Reading a minibinder interface on RimI

A glutamine on a helix of RimI, the ribosomal protein S18 acetylase of Peptococcus, lies within reach of both helices of a 63-residue minibinder. All structures here are modeled, and every verdict on binding is a prediction, not a measurement.

The target sequence, possibly one domain of the protein: METSEKITIREAQPSDMDFIYDLIYQLAIHEERPEDFTADKGHLADLIFTRQMAQVRLAFLNDKPMAFMLYYPVVSTFSGHLNYYVEDLFVLPAGRRYGIGKRMLTSLRDEPGIEGLKWTCLTDNEEGLTFHHAIGGQQGLACYPFYLNRSEDDGSAQ

The starting binder: MSGLTAEELRRMYERLRQKAVDAIRASRDPGGSPAERERQRELARYYEDEMAEITVALWEYLV

Predicted complex (target, then binder):
Amino acid sequence: METSEKITIREAQPSDMDFIYDLIYQLAIHEERPEDFTADKGHLADLIFTRQMAQVRLAFLNDKPMAFMLYYPVVSTFSGHLNYYVEDLFVLPAGRRYGIGKRMLTSLRDEPGIEGLKWTCLTDNEEGLTFHHAIGGQQGLACYPFYLNRSEDDGSAQ
Amino acid sequence: MSGLTAEELRRMYERLRQKAVDAIRASRDPGGSPAERERQRELARYYEDEMAEITVALWEYLV
Repeated sequence: METSEKITIREAQPSDMDFIYDLIYQLAIHEERPEDFTADKGHLADLIFTRQMAQVRLAFLNDKPMAFMLYYPVVSTFSGHLNYYVEDLFVLPAGRRYGIGKRMLTSLRDEPGIEGLKWTCLTDNEEGLTFHHAIGGQQGLACYPFYLNRSEDDGSAQ
Repeated sequence: MSGLTAEELRRMYERLRQKAVDAIRASRDPGGSPAERERQRELARYYEDEMAEITVALWEYLV
């Protein structure tokens, strides 16, 4: 009987969408904000697979699915180089402590043609911050996120 | 391998998902004691772990 781990990573396919959607919901539950996850599955699949506005990779441990990472290209205007922003990285409990999260990040970082990866982590997420530093992430400058949402109140009619 | 169908696993997943959501909401209820709120957070983590197990089991029906 083999006891060694085998981690594999591949691009997601449209047939993976149920798994991806379930993991995004589980991520929202893990972050204790499930009410924030309101995305329609079909619309999200369209953004990922048809319009290709984001990419998803899946990770497997001994051929069992354990993780997903959603990311999209961003431009560094000061360096003139391509980076990726990592929107989500989530590893299922059974896949933790095998270095899957680090492996997914480093394999993307090492792709030819990119300068590096960018992401954010909530300031009170001590476990997340510990992980990000442990894998060699460098904390950038503090900044506030800003949002300008579409108005729901159309009373102006203008 | 429990011998459950994909439909049975999906129903179990959705029930656990709702229980996790309910536990998170209860963990923020200002009417609950600190101990009760912590118990609800522990329940939410338990339901999350169960959901993850079912997600892996459901994968067998995709491939």

That glutamine is target Q26. The binder's first helix runs along target D22, Y25, I29 and P34 to the acidic pair E32 and E35, while its second meets target H30, P93, F19 and K64. Each round makes substitutions in the incumbent, the best binder so far, and is judged against it.

Round 1. What does R28H do in the binder's first helix?

Result: Predicted binding is weaker. R28 hydrogen-bonds to the backbone of target E32 and forms a salt bridge with E35. Histidine still bonds to E32 and rests against it, but binder R25 takes over the bridge. A shorter, mostly neutral side chain probably suits this acidic patch less well.

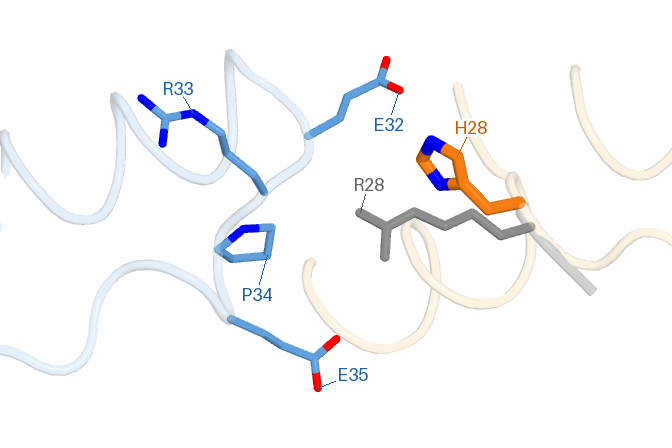
R28H beside target E32, P34 and E35, with the old side chain gray, the new one orange and target residues blue. Throughout, dashed lines are the polar contacts of just the one model drawn; the text counts only contacts that most of the models share.

Round 2. How does Y13Q + R17T + L62D compare?

Result: The set is computed to be unfavorable. Y13 lies against target D22 and hydrogen-bonds to its backbone and to Q26, whereas glutamine keeps only a bond to D22. T17 touches target Y25 without arginine's hydrogen bond, and D62, near the binder's end, brings negative charge close to target D18. Any of these could contribute.

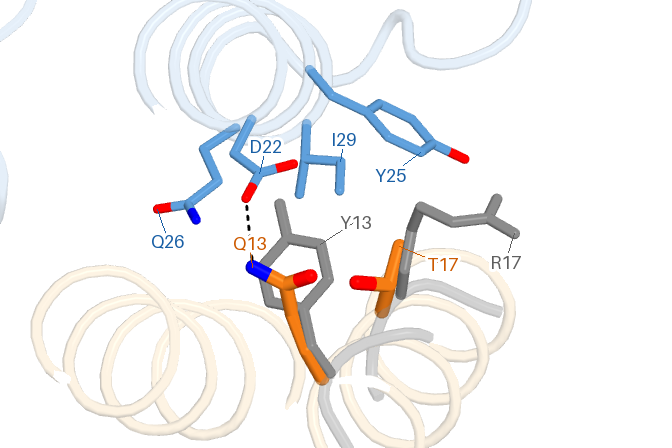
Y13Q + R17T with target D22, Y25, Q26 and I29.

Round 3. What follows from V21A + M51Q?

Result: Predicted binding is much weaker. In the incumbent, V21 sits against target P34, and M51 covers target Q26 and I29. The variant cannot be placed reliably, so its contacts are unknown. Less nonpolar surface on both helices is a plausible cause.

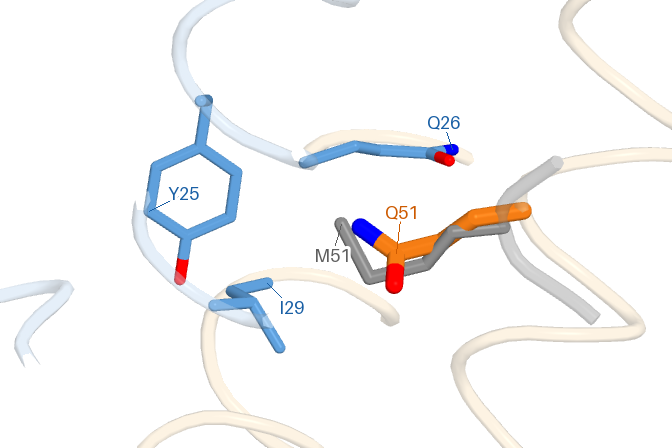
M51Q with target Y25, Q26 and I29.

Round 4. What is the effect of V21S + R41K?

Result: The pair is computed to be unfavorable. Small, polar S21 only grazes target P34, and binder M51 shifts from target I29 to Y25. Position 41 is marginal to target E32 with either side chain, so the lost valine packing is the likelier explanation, though it is not tested alone.

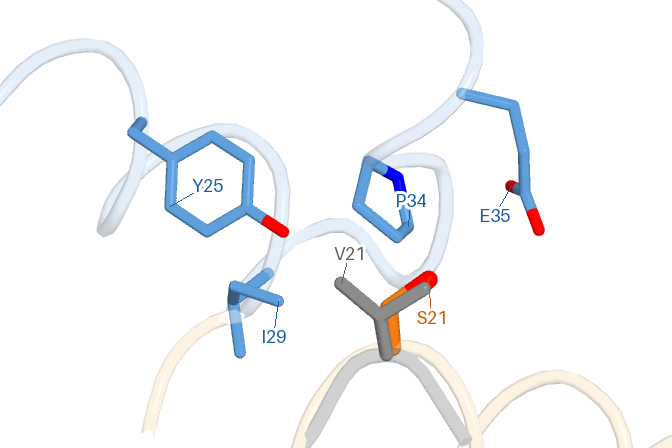
V21S with target Y25, I29 and P34.

Round 5. How does the binder fare with Y13R + R28Y + A52G?

Result: Predicted binding is far weaker, and no dependable pose emerges. The substitutions remove the ring beside target D22, the charge facing target E35 and the methyl group against target P93. Their separate effects cannot be read from this variant.

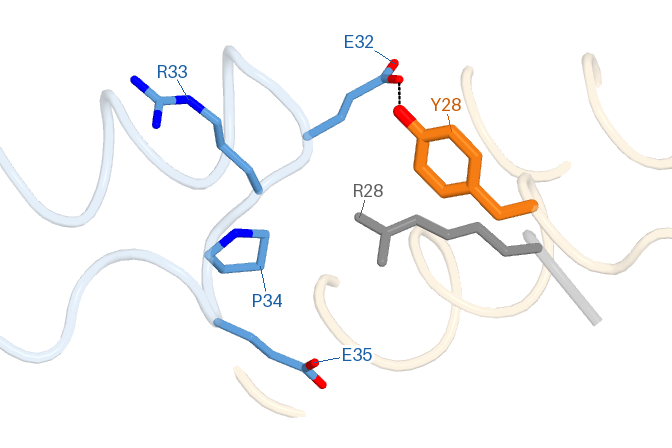
R28Y with target E32, R33, P34 and E35.

Round 6. What about Y13F + R28E + E48T?

Result: This combination is computed to be strongly unfavorable. F13 still lies against target D22 but loses both of tyrosine's hydrogen bonds. E28 puts an acid near target E32, where repulsion is expected. In the second helix, E48 touches target I29 and bonds to H30, while the shorter threonine meets only Q26.

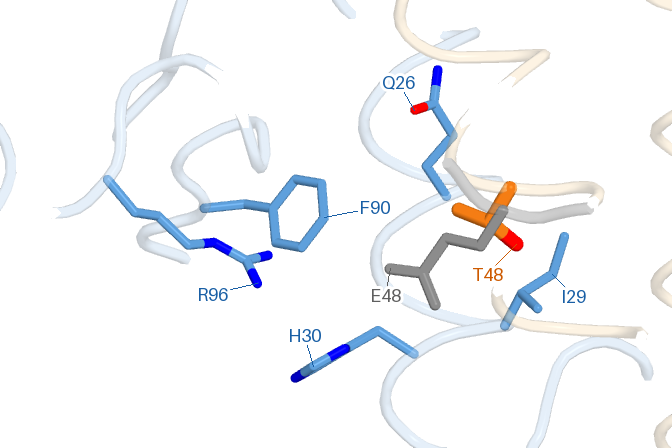
E48T with target Q26, I29 and H30.

Round 7. What happens with A52W alone?

Result: Predicted binding is much weaker. Alanine fits against target P93, whereas tryptophan contacts the neighboring L92 and A94 instead. Since this is the only substitution, the loss belongs to position 52, which seems to have little room for a large side chain.

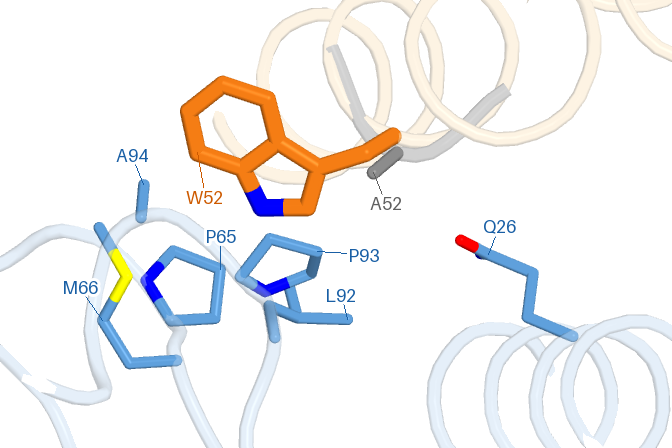
A52W with target L92, P93 and A94.

Round 8. Where does R17I + A52E leave the design?

Result: The pair is computed to be highly unfavorable. I17 stays against target Y25 but offers no side-chain hydrogen bond. E52 trades target P93 for L92, much as tryptophan does. Crowding at 52 would fit both rounds, here with a charge beside nonpolar residues, but I17 may share the cost.

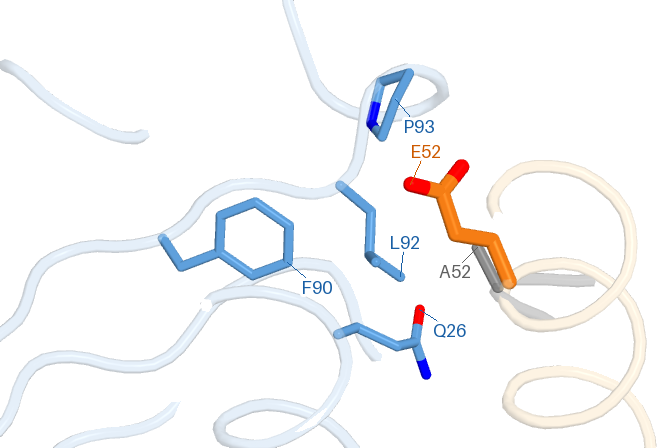
A52E with target Q26, L92 and P93.

Round 9. How does Y13R + E48K + W59F perform?

Result: Predicted binding is far weaker, with no trustworthy placement on the target. Besides changing position 13, the set reverses the charge near target H30 and shrinks the ring that spans target F19, F60 and P65. No one substitution can be blamed yet.

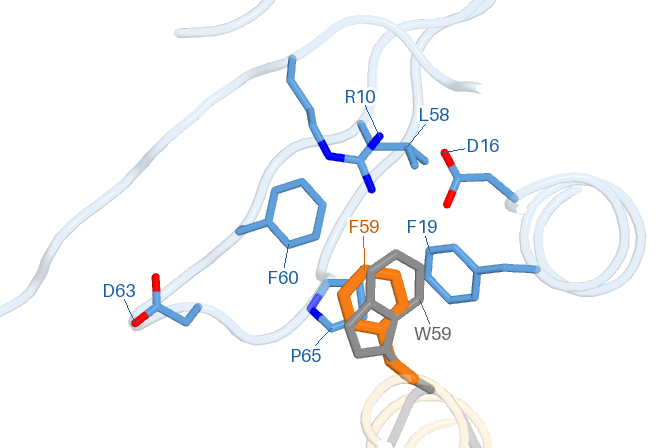
W59F with target D16, F19, F60 and P65.

Round 10. What does Y13R do by itself?

Result: It is computed to be strongly unfavorable. Arginine forms a salt bridge with target D22 but gives up tyrosine's packing and hydrogen bonds. Binder R10 loses its own bridge to D22, and binder I24 leaves target I29. The new charge pair apparently just replaces an existing one. This substitution could account for rounds 5 and 9, which therefore say little about its companions.

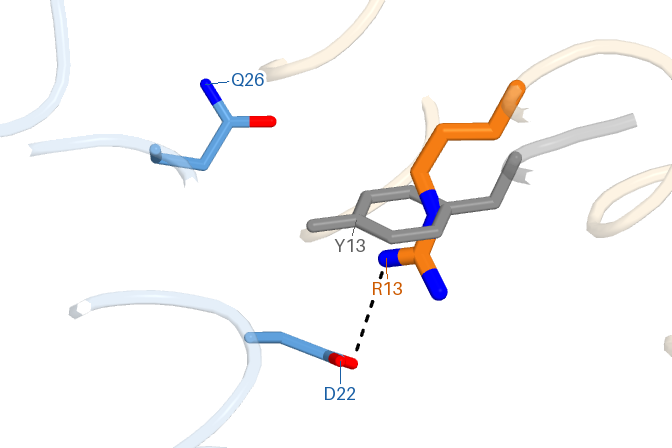
Y13R with target D22 and Q26.

Round 11. What comes of L62A, at the end of the second helix?

Result: Predicted binding is stronger, and L62A enters the incumbent. Leucine only brushes target S15, and alanine has no lasting contact, so the contacts do not explain the gain.

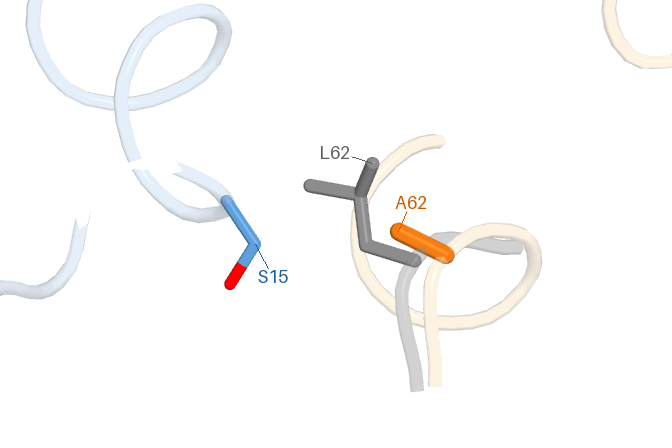
L62A near target S15.

Round 12. How does I24E + E48I + M51F compare with the new incumbent?

Result: Predicted binding is much weaker, and the pose is too uncertain to interpret. I24E puts charge where isoleucine meets target I29, E32 and P34. E48I removes the bond to target H30 and a salt bridge that this incumbent makes with target R96. M51F sets a rigid ring where a flexible chain covers target Q26 and I29. The effects remain entangled.

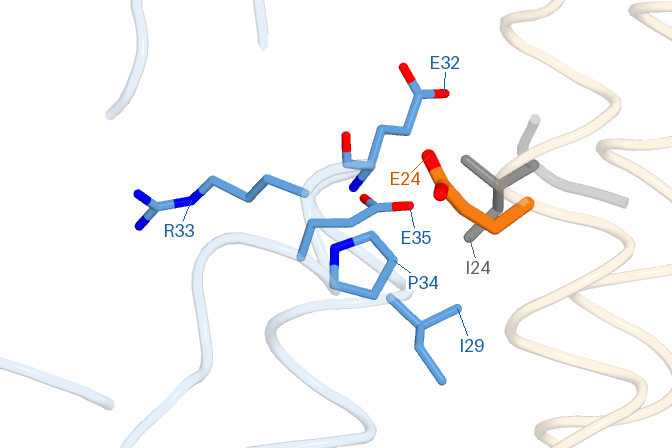
I24E with target I29, E32 and P34.

Round 13. What is the outcome of E48K + A52G + T55S?

Result: The trio is computed to be favorable, and all three are carried forward. K48 lies along target Q26, I29 and H30, despite exchanging the bridge to R96 for a like-charge approach. G52 gives up target P93 and makes a backbone hydrogen bond to Q26. S55 preserves threonine's contact with target F19 and its bond to Q26. Elsewhere, binder R41, V56 and W59 gain contacts with target E32, P65 and D16, respectively. Smaller residues at 52 and 55 may let the helix settle closer, but the credit belongs to the group.

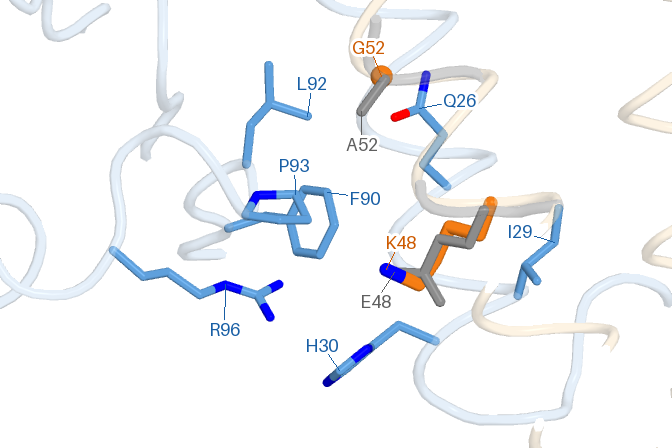
E48K + A52G with target Q26, I29, H30, P93 and R96.

Round 14. What does R28I + R41A + D49E bring?

Result: Predicted binding is far weaker. I28 loses both polar links to the acidic patch, A41 no longer reaches target E32, and E49 keeps aspartate's contact with target P93. Binder R25 again pairs with target E35, while binder K48 slips off Q26 and H30. Removing two arginines near the acids is the likely cost.

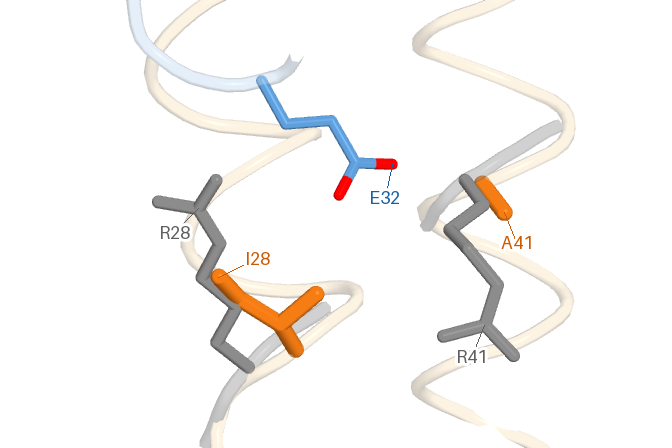
R28I + R41A near target E32, with the old binder laid onto the new pose.

Round 15. How about R17K + V63Q?

Result: Predicted binding is stronger, and both substitutions join the incumbent. K17 keeps the packing on target Y25 without arginine's hydrogen bond, so that bond appears dispensable. The binder's terminal residue has no steady target contact as either valine or glutamine. Nothing in these contacts accounts for the improvement.

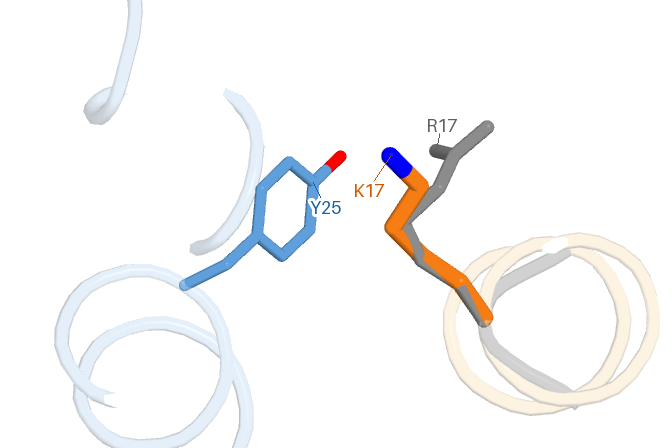
R17K beside target Y25.

Round 16. What changes with A20V + D49S + V56F?

Result: The set is computed to be strongly unfavorable. V20 still meets target I29, and F56 still meets target K64 and P65, so their extra bulk finds no new partners. S49 loses target P93. Binder I24 comes away from target I29 and P34, and binder R28 swaps its backbone bond to target E32 for packing and a salt bridge. The larger side chains may disturb the fit, though none is isolated.

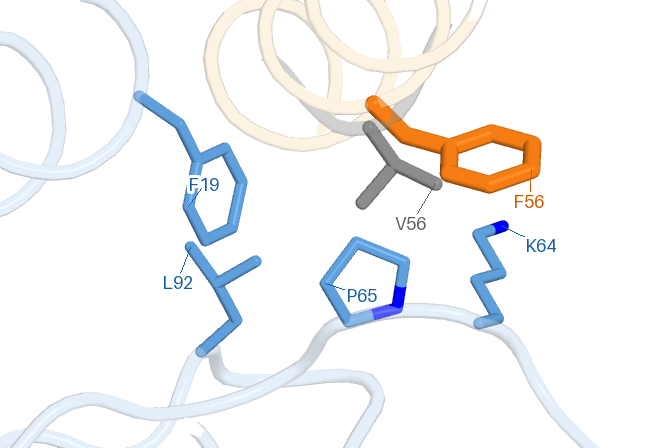
V56F with target F19, K64 and P65.

The best design is the incumbent from round 15, carrying R17K + E48K + A52G + T55S + L62A + V63Q. Its predicted binding is far stronger than that of the start, and its interface is modeled with confidence.

Its sequence: MSGLTAEELRRMYERLKQKAVDAIRASRDPGGSPAERERQRELARYYKDEMGEISVALWEYAQ

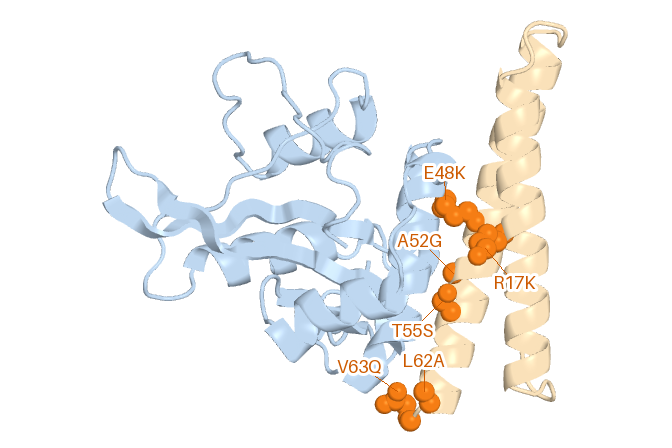
The final complex, with the target pale blue, the binder pale orange and side chains that differ from the start as orange spheres.

What does this target want? On the binder's first helix, the predictions favor tyrosine at 13 to engage target D22 and Q26, with R10 supplying the salt bridge to D22. They favor a long basic side chain at 17 along target Y25, nonpolar A20, V21 and I24 over target I29 and P34, and arginine at 28 facing target E32 and E35.

On the second helix, they favor K48 and M51 across target Q26 and I29, with small residues at 52 and 55 hydrogen-bonding to Q26. The best design also keeps R41 on target E32, D49 on P93, V56 and E60 at K64, and W59 over F19, F60 and P65, although none of these is varied alone.

The clearest things to avoid in the predictions are arginine at 13, histidine at 28 and tryptophan at 52. Combined substitutions also caution against shrinking V21, adding bulk at 20 or 56, and placing acids beside the target's acidic residues.